# Nanobody contacts with an acidic loop of an apple glycosyltransferase

An exposed, acid-rich loop is an awkward thing to bind. Its polar groups are already well served by water, and a binder must replace whatever hydrogen bonds it displaces. The site studied here was such a loop, with neighboring helices and strand, on a UDP-glycosyltransferase domain-containing protein from Malus (apple); the sequence may cover just one domain. All structures and binding effects below were model predictions, and experiments might show otherwise.

Target sequence: MEQSKGRRVILFPLPFQGHINPMLELANILHSKGFSIAILHTNFNSLNPLTRNPYFTYHSIPVDLTETEVSFKDFTVLLSILNAKCVEPFRECLSGLLSDDVNSEDPIACLISDPLFNFTRSVAESFKLPRIVLRTGGAASFAVYAAFPLLKEKGYLPILD

Starting nanobody (VHH): EVQLVESGGGLVQAGESLRLSCAASGSLEDARLVGWYRQPPGKQREGVAAILWNGDAVYAESVKGRFAISKANAKNTVYLQMNSLRPEDTAVYYCKVDQGGRSYWGQGTQVTVSS

Computed backbone of the complex, before any changes:
């Protein structure tokens, strides 16, 4: 069988609880289907090291937030700051992962990101990396489930006969 | 779906040159990586040379200065110029294209370098 084997998926959740958990649930599902999983996360609201899945790799994206910026109560303002400050650290992290992938037989299949991290679109395009967005929210559990056929149709899921 | 066909392998003496070609069934402009890999007798397949998404070429240390990878997008073809060949370069050489989140491989071409 000459199709790709053991392909990796990079997942980058928005660092808020309602967005992290569905992304991690999708990561577990993809892992059970044979993908290798890399989780990118900001150092803002970092993932708890004690509850991390030992079979995933985790990559911290440094974001330099001031005390004033962290204290903002308005979600829209904090989101805007995160979007502005995550771009370059994300690009650097992704560049490193893709450069390490050159010698691997298990290519990075795609990036799965949150739609509220809009900057990930242009960065992924610059690396010619397919990107899928995972919508999270009230009905977003259905959106996670609905995205699965697209992943399979586009060949991002392993197909083993 | 991308089909890849390698050619240009053969038997040569140490010090000689060979040029490998890899013809692709479709455009390579959207490829994140095109590259050459080799499997020496009794060993695992290893990377030789690749052209990355930004056009940069990277090489294994064992072949730097001797091998050159190039891509002709108009011909959907990837080349590997192999100079100053050594017996250690004996292997089956494979072309790989990473595109759309999938890897595509050719069937391989044998290169044998005698001393």

Numbering runs sequentially along each chain and follows no antibody scheme. At the start, the nanobody's CDR1 and CDR2 met the target around L98, V102, F127 and K128, while its framework and CDR3 lay along the loop from V102 to P107. Each mutant was compared with the baseline, the best design up to that point.

## The edge of CDR1 and the tip of CDR3

The first substitution, D30S in CDR1, made the nanobody far less likely to bind, by the model. Its D30 had only grazed target K128, and the serine mutant could not be placed reliably. So light a contact did not explain the loss.

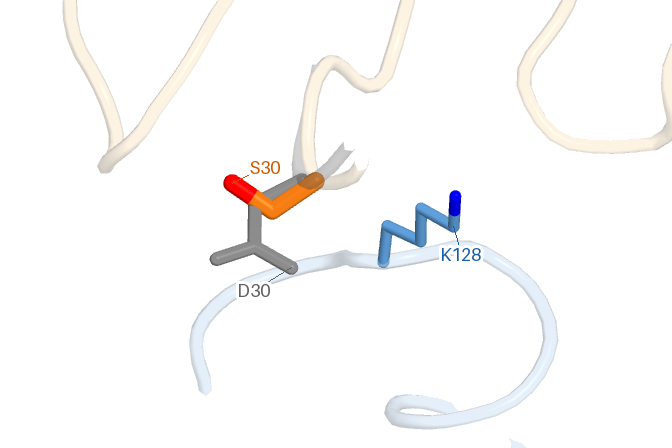
D30S near target K128, with the mutant laid onto the baseline's pose; in the close-ups, old side chains are gray, new ones orange and target residues blue. The close-ups each come from a single predicted structure, whose polar contacts are dashed; the text follows the consensus of the predictions, so the two can differ.

G101D in CDR3 was expected to reduce affinity sharply. The glycine had sat loosely against target R7, P107, I108, A109, P130 and Y156, and with aspartate the model settled on no trustworthy complex. In this starting arrangement, there may have been little room for a side chain.

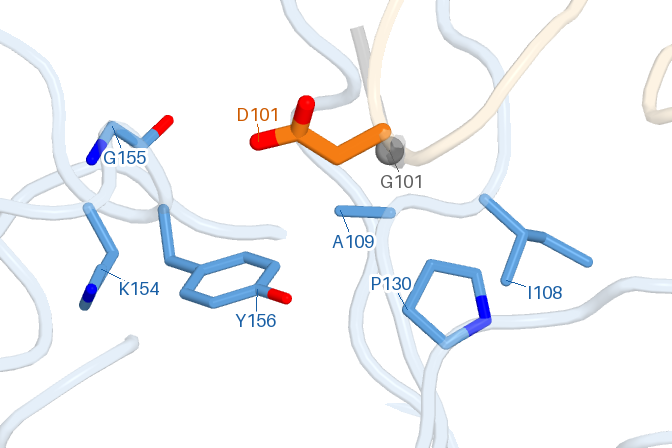
G101D with target I108, A109, P130 and K154 to Y156.

Combining E29N in CDR1 with L52I in CDR2 left predicted affinity about the same, and neither was kept. Nanobody residue 29 still hydrogen-bonded to target K128 through its own backbone, a bond that needs no particular side chain. Isoleucine at 52 brushed target V102 as lightly as leucine had.

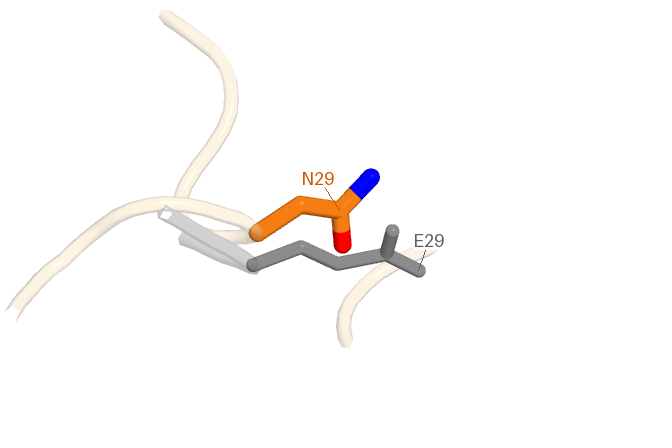
E29N, with no target residue close enough to be drawn.

The D30K mutant was much less likely to bind, by the model, and had no dependable placement. The substitution put a positive charge where the aspartate had skimmed target K128. Repulsion was possible, but it could not explain why neutral serine had also fared badly.

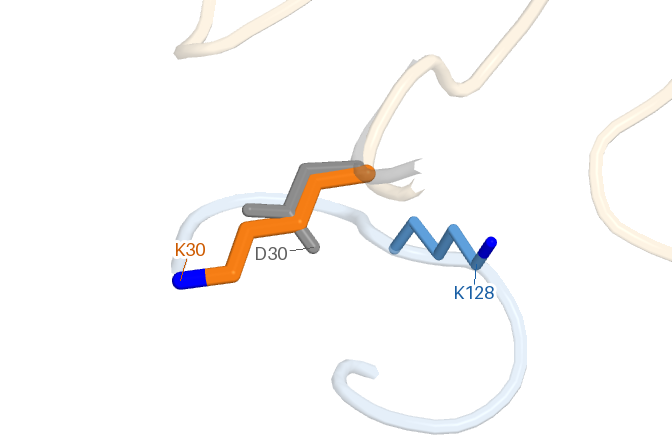
D30K near target K128, with the mutant laid onto the baseline's pose.

A large reduction in affinity was predicted for G101Q. The glycine's light contacts around target A109 and P130 gave way to an uncertain complex. Since glutamine is neutral, the aspartate's charge was probably not the whole problem in this background.

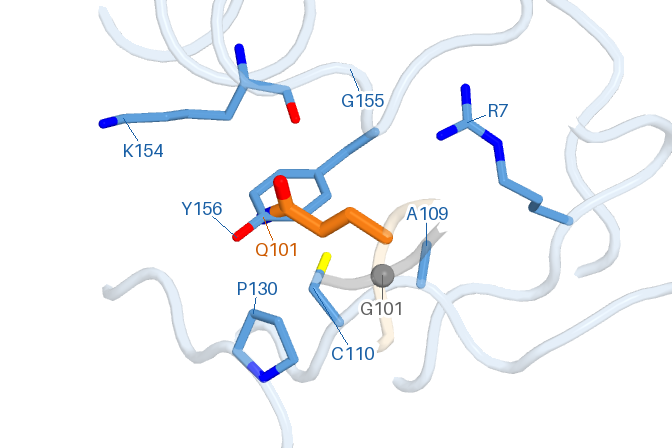
G101Q laid onto the baseline's pose, with target R7, A109, P130 and Y156 among the residues drawn.

## The side of CDR3

S103M was expected to reduce affinity. The nanobody's serine had rested against target P107, and the methionine mutant found no reliable position. A longer hydrophobic side chain might suit a proline ring in principle, but the space here may have been too tight.

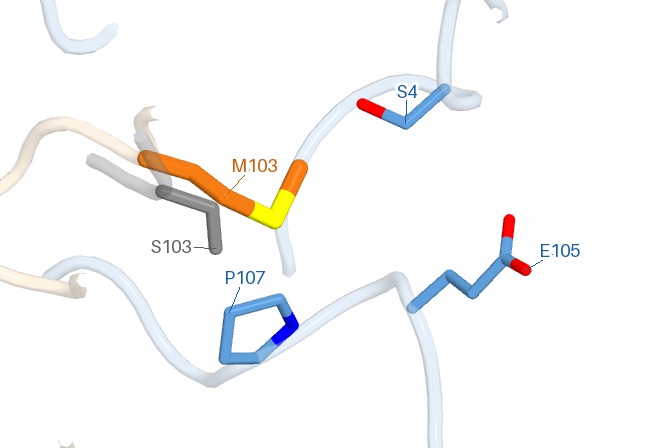
S103M with target S4, E105 and P107.

With S103H, too, the nanobody was less likely to bind, by the model. The serine's contact with target P107 was again replaced by an unresolved complex. A flexible chain and a polar ring had both done worse, suggesting that small size mattered.

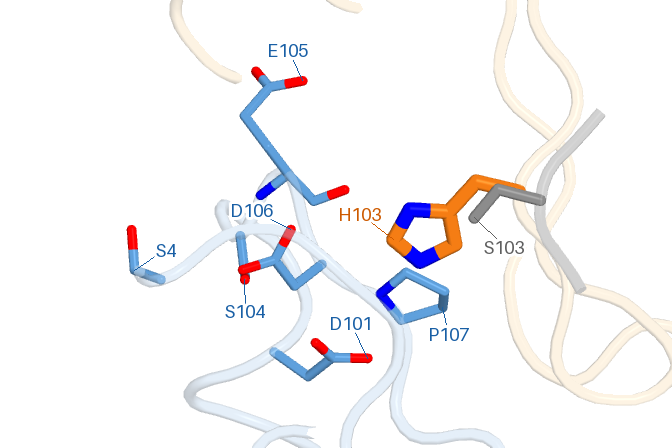
S103H with target S4, D101 and S104 to P107.

R102Y made no appreciable difference to predicted affinity and was set aside. The nanobody's arginine had been close to the like charge of target R7, whereas tyrosine lightly touched target Q3, S4 and G6. Removing the apparent repulsion gained little, perhaps because water already screened it.

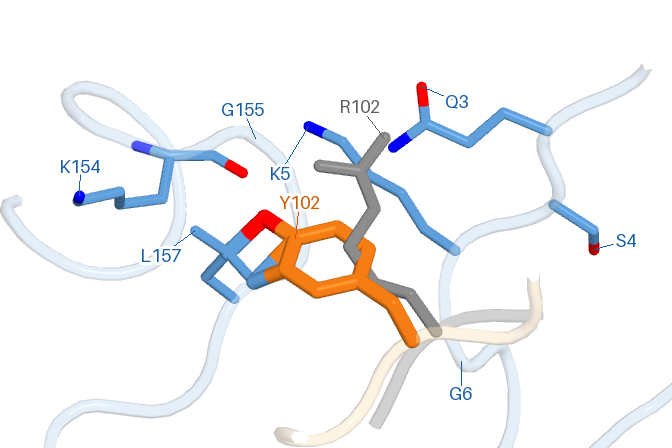
R102Y with target Q3 to G6, K154, G155 and L157.

## CDR1 between the loop and the helices

Though chemically conservative, R32K was expected to reduce affinity greatly. The nanobody's R32 had lain against target L98, F127 and K128, formed a salt bridge with target D101 and hydrogen-bonded to the backbone of target I108. The lysine mutant could not be positioned with confidence. Lysine kept the charge, so the flat guanidinium group, with its reach and multiple hydrogen-bond donors, was probably what counted.

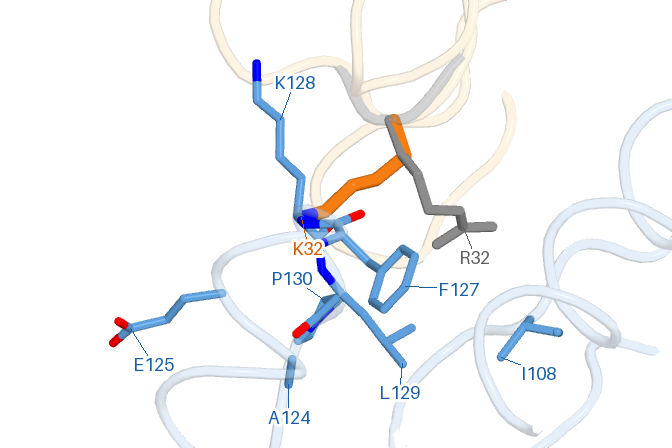
R32K laid onto the baseline's pose, with target I108, F127, K128 and P130 among the residues drawn.

The model rated L33P far less likely to bind. The nanobody's leucine had leaned on target V102, and no credible complex emerged with proline. Proline removes a backbone NH and restricts the chain, so it may have distorted CDR1 next to R32.

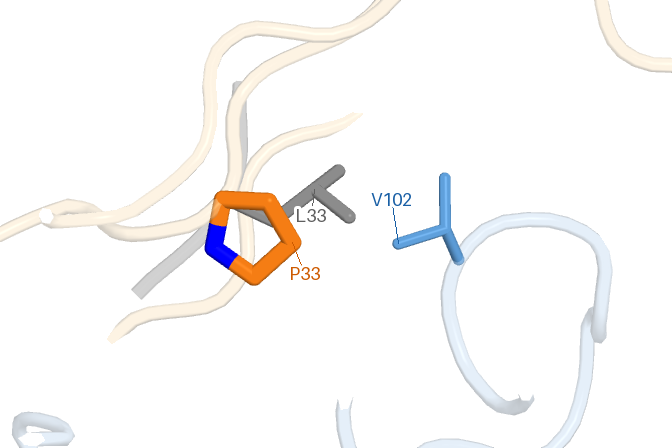
L33P beside target V102, with the mutant laid onto the baseline's pose.

L33F was expected to enhance affinity, and this mutant became the baseline. Phenylalanine kept the contact with target V102, and the nanobody's W53 now reached that valine too, although its R32 lost contact with target L98. Fuller burial of the valine between aromatic rings was a plausible reason for the gain.

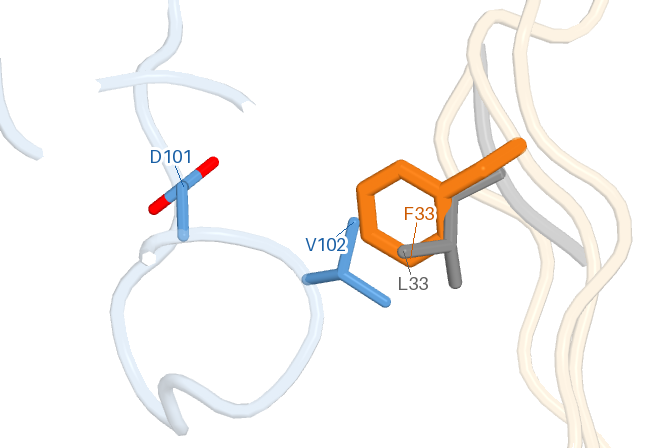
L33F with target D101 and V102.

## Aromatic side chains in CDR3 and CDR2

On the L33F baseline, R102W was about as likely to bind as its parent, by the model, and was not adopted. In place of the arginine's close approach to target R7, tryptophan spread across target Q3, S4, K5, K154 and G155. The nanobody's S103 also gained a backbone-to-backbone hydrogen bond with target S4, and its Y104 met target Q3. These polar, probably mobile surroundings may have offered little reward for the extra contact.

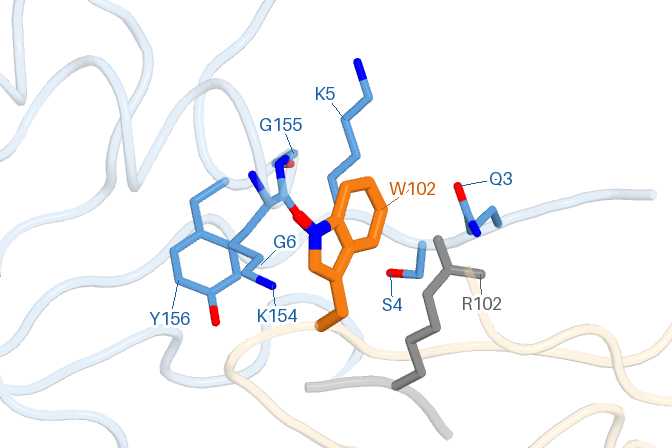
R102W with target Q3 to G6 and K154 to Y156.

W53H in CDR2 brought a steep drop in expected affinity. The tryptophan had covered target L98, V102 and F127, and the histidine mutant lacked a convincing placement. Its smaller, more polar ring was presumably a poor match for that hydrophobic patch.

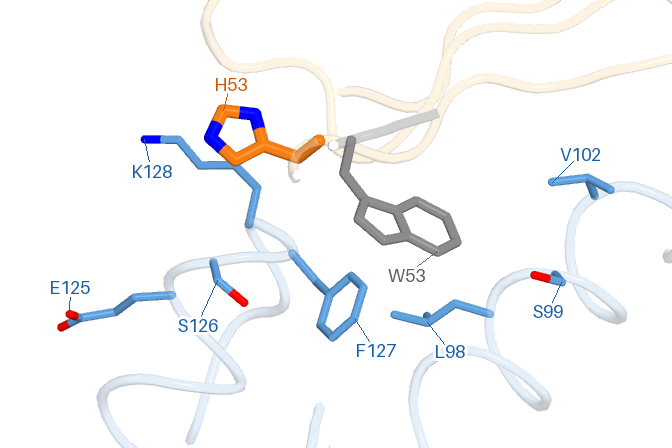
W53H with target L98, V102, F127 and their neighbors.

R102Y, now alongside F33, again left expected affinity essentially unchanged and was not kept. Tyrosine lay against target R7 and G155, removing the like-charge pairing, and the nanobody's W53 added a contact with target K128. Neither aromatic residue had shown an advantage over arginine here.

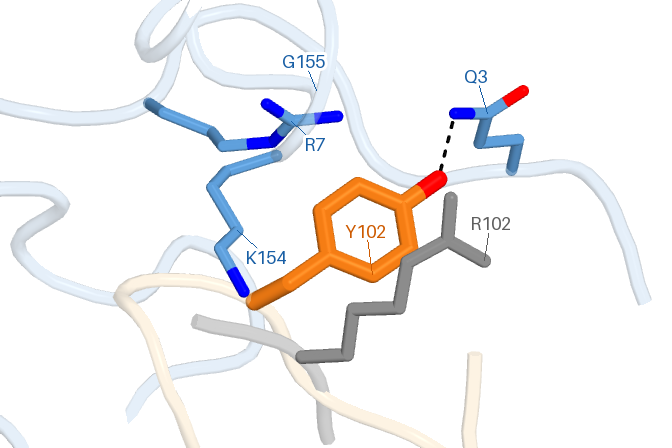
R102Y with target Q3, R7, K154 and G155.

## CDR1 and CDR3 around the target loop

Together, D30S and F33R made the nanobody more likely to bind, by the model, and both entered the baseline. Serine at 30 grazed target K128, as aspartate had. Arginine at 33 traded the phenylalanine's contact with target V102 for hydrogen bonds to the backbone of target D101 and V102. Arginine can donate to exposed carbonyls, and its charge should suit an acidic loop.

The pose shifted as well. The nanobody's Y37 moved its hydrogen bond from the backbone of target V102 to that of S104 and came against target E105. Its R32 lost the salt bridge with target D101 while settling against F127, and its W53 left target V102. Neither substitution was tested alone on this baseline, so the gain belonged to the pair, even though D30S had been very costly in the starting design.

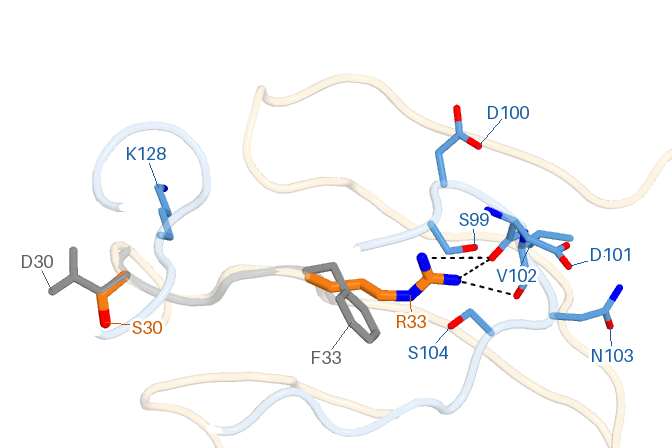
F33R and D30S with target S99 to S104 and K128, the old binder laid onto the new pose.

Introduced into this baseline, G101D was expected to enhance affinity and was carried forward. The glycine's backbone had hydrogen-bonded to target R7, whereas the aspartate rested against target A109. The nanobody's R32 also gained hydrogen bonds to the backbone of target I108 and K128. The same substitution had sharply lowered predicted affinity in the starting design, so the shifted pose may have made room for it. No salt bridge from the aspartate appeared to account for the gain.

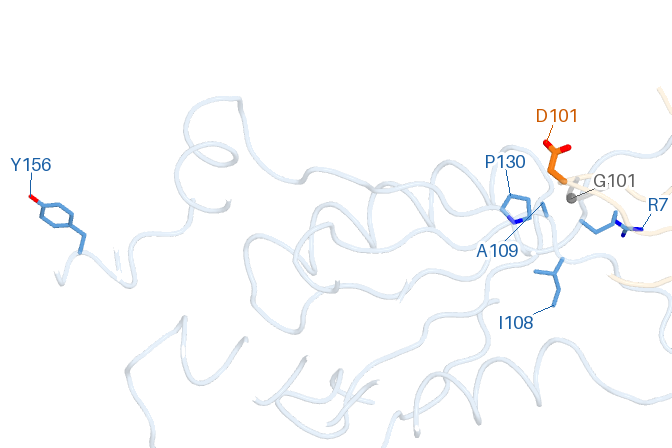
G101D with target R7, I108, A109, P130 and Y156.

The double mutant D101E and R102K was far less likely to bind, by the model, and was discarded. The nanobody's D101 had sat against target A109 and its R102 had skimmed target Q3 and S4; the mutant could not be reliably placed. Both charges were preserved, which pointed to shape. Glutamate may have been too long, but the lysine's share was not separated.

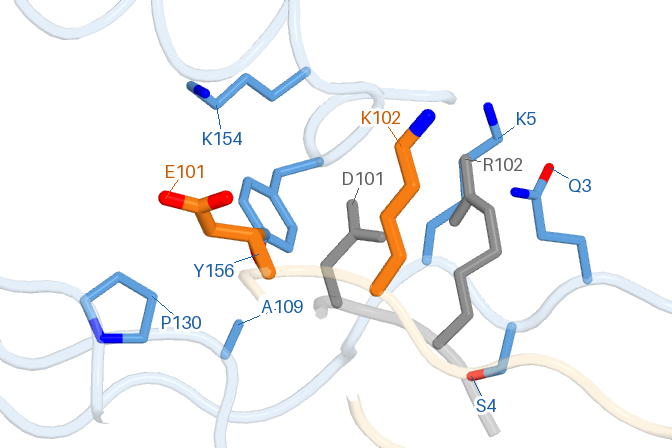
D101E and R102K with target Q3 to K5, A109, P130, K154 and Y156.

R32Y with Y104R was expected to reduce affinity severely, and the baseline stood. The nanobody's R32 had hydrogen-bonded to the backbone of target I108 and K128 and lain against F127 and K128. The mutant took a different pose, with Y32 against target F16, F44 and L78. Nanobody residue 104 made no lasting target contact before or after. Loss of the arginine was the likelier cause, given R32K, though Y104R was never tested alone.

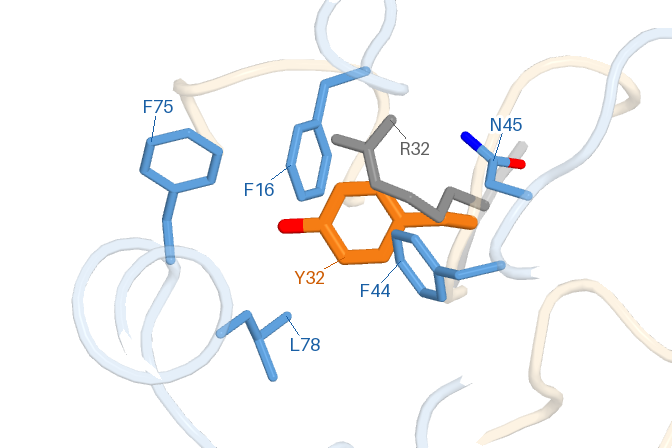
R32Y with target F16, F44, N45, F75 and L78, the old binder laid onto the new pose.

## The resulting complex

The best design carried D30S, L33R (by way of phenylalanine) and G101D. By the model, it was far more likely to bind than the starting nanobody, although confidence in its interface was only moderate.

Best nanobody: EVQLVESGGGLVQAGESLRLSCAASGSLESARRVGWYRQPPGKQREGVAAILWNGDAVYAESVKGRFAISKANAKNTVYLQMNSLRPEDTAVYYCKVDQGDRSYWGQGTQVTVSS

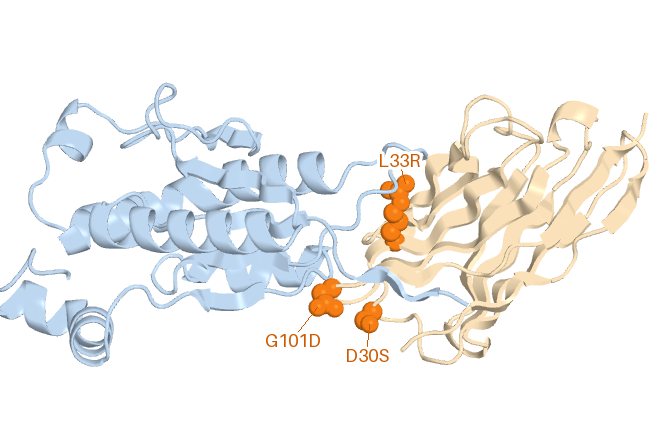
The final complex, with the target pale blue, the nanobody pale orange and the side chains that differ from the start as orange spheres.

## What the site favored

The predictions favored hydrogen bonds to the target's exposed backbone, beside a well-covered hydrophobic patch. Nanobody R32 bonded to the backbone of target I108 and K128, and R33, introduced with S30, to that of target S99, D101 and V102. Tryptophan at 53 supplied a large nonpolar face against target L98, S99 and F127. Nanobody Y37, R45, K96 and W105 gathered around target E105, with R45 forming a salt bridge, but their importance went untested.

In CDR3, the predictions favored small serine at 103 and, only after the pose had shifted, aspartate at 101. Aromatic residues at 102 added no predicted affinity. The changes to avoid were replacing R32, even with lysine, or shrinking W53 to histidine, along with proline at 33 and bulk at 103. Lysine at 30 and glutamine at 101 were disfavored in the starting design, as was E101 with K102 later. Preferences at 30 and 101 depended on the rest of the nanobody, so substitutions there would merit retesting whenever the pose changed.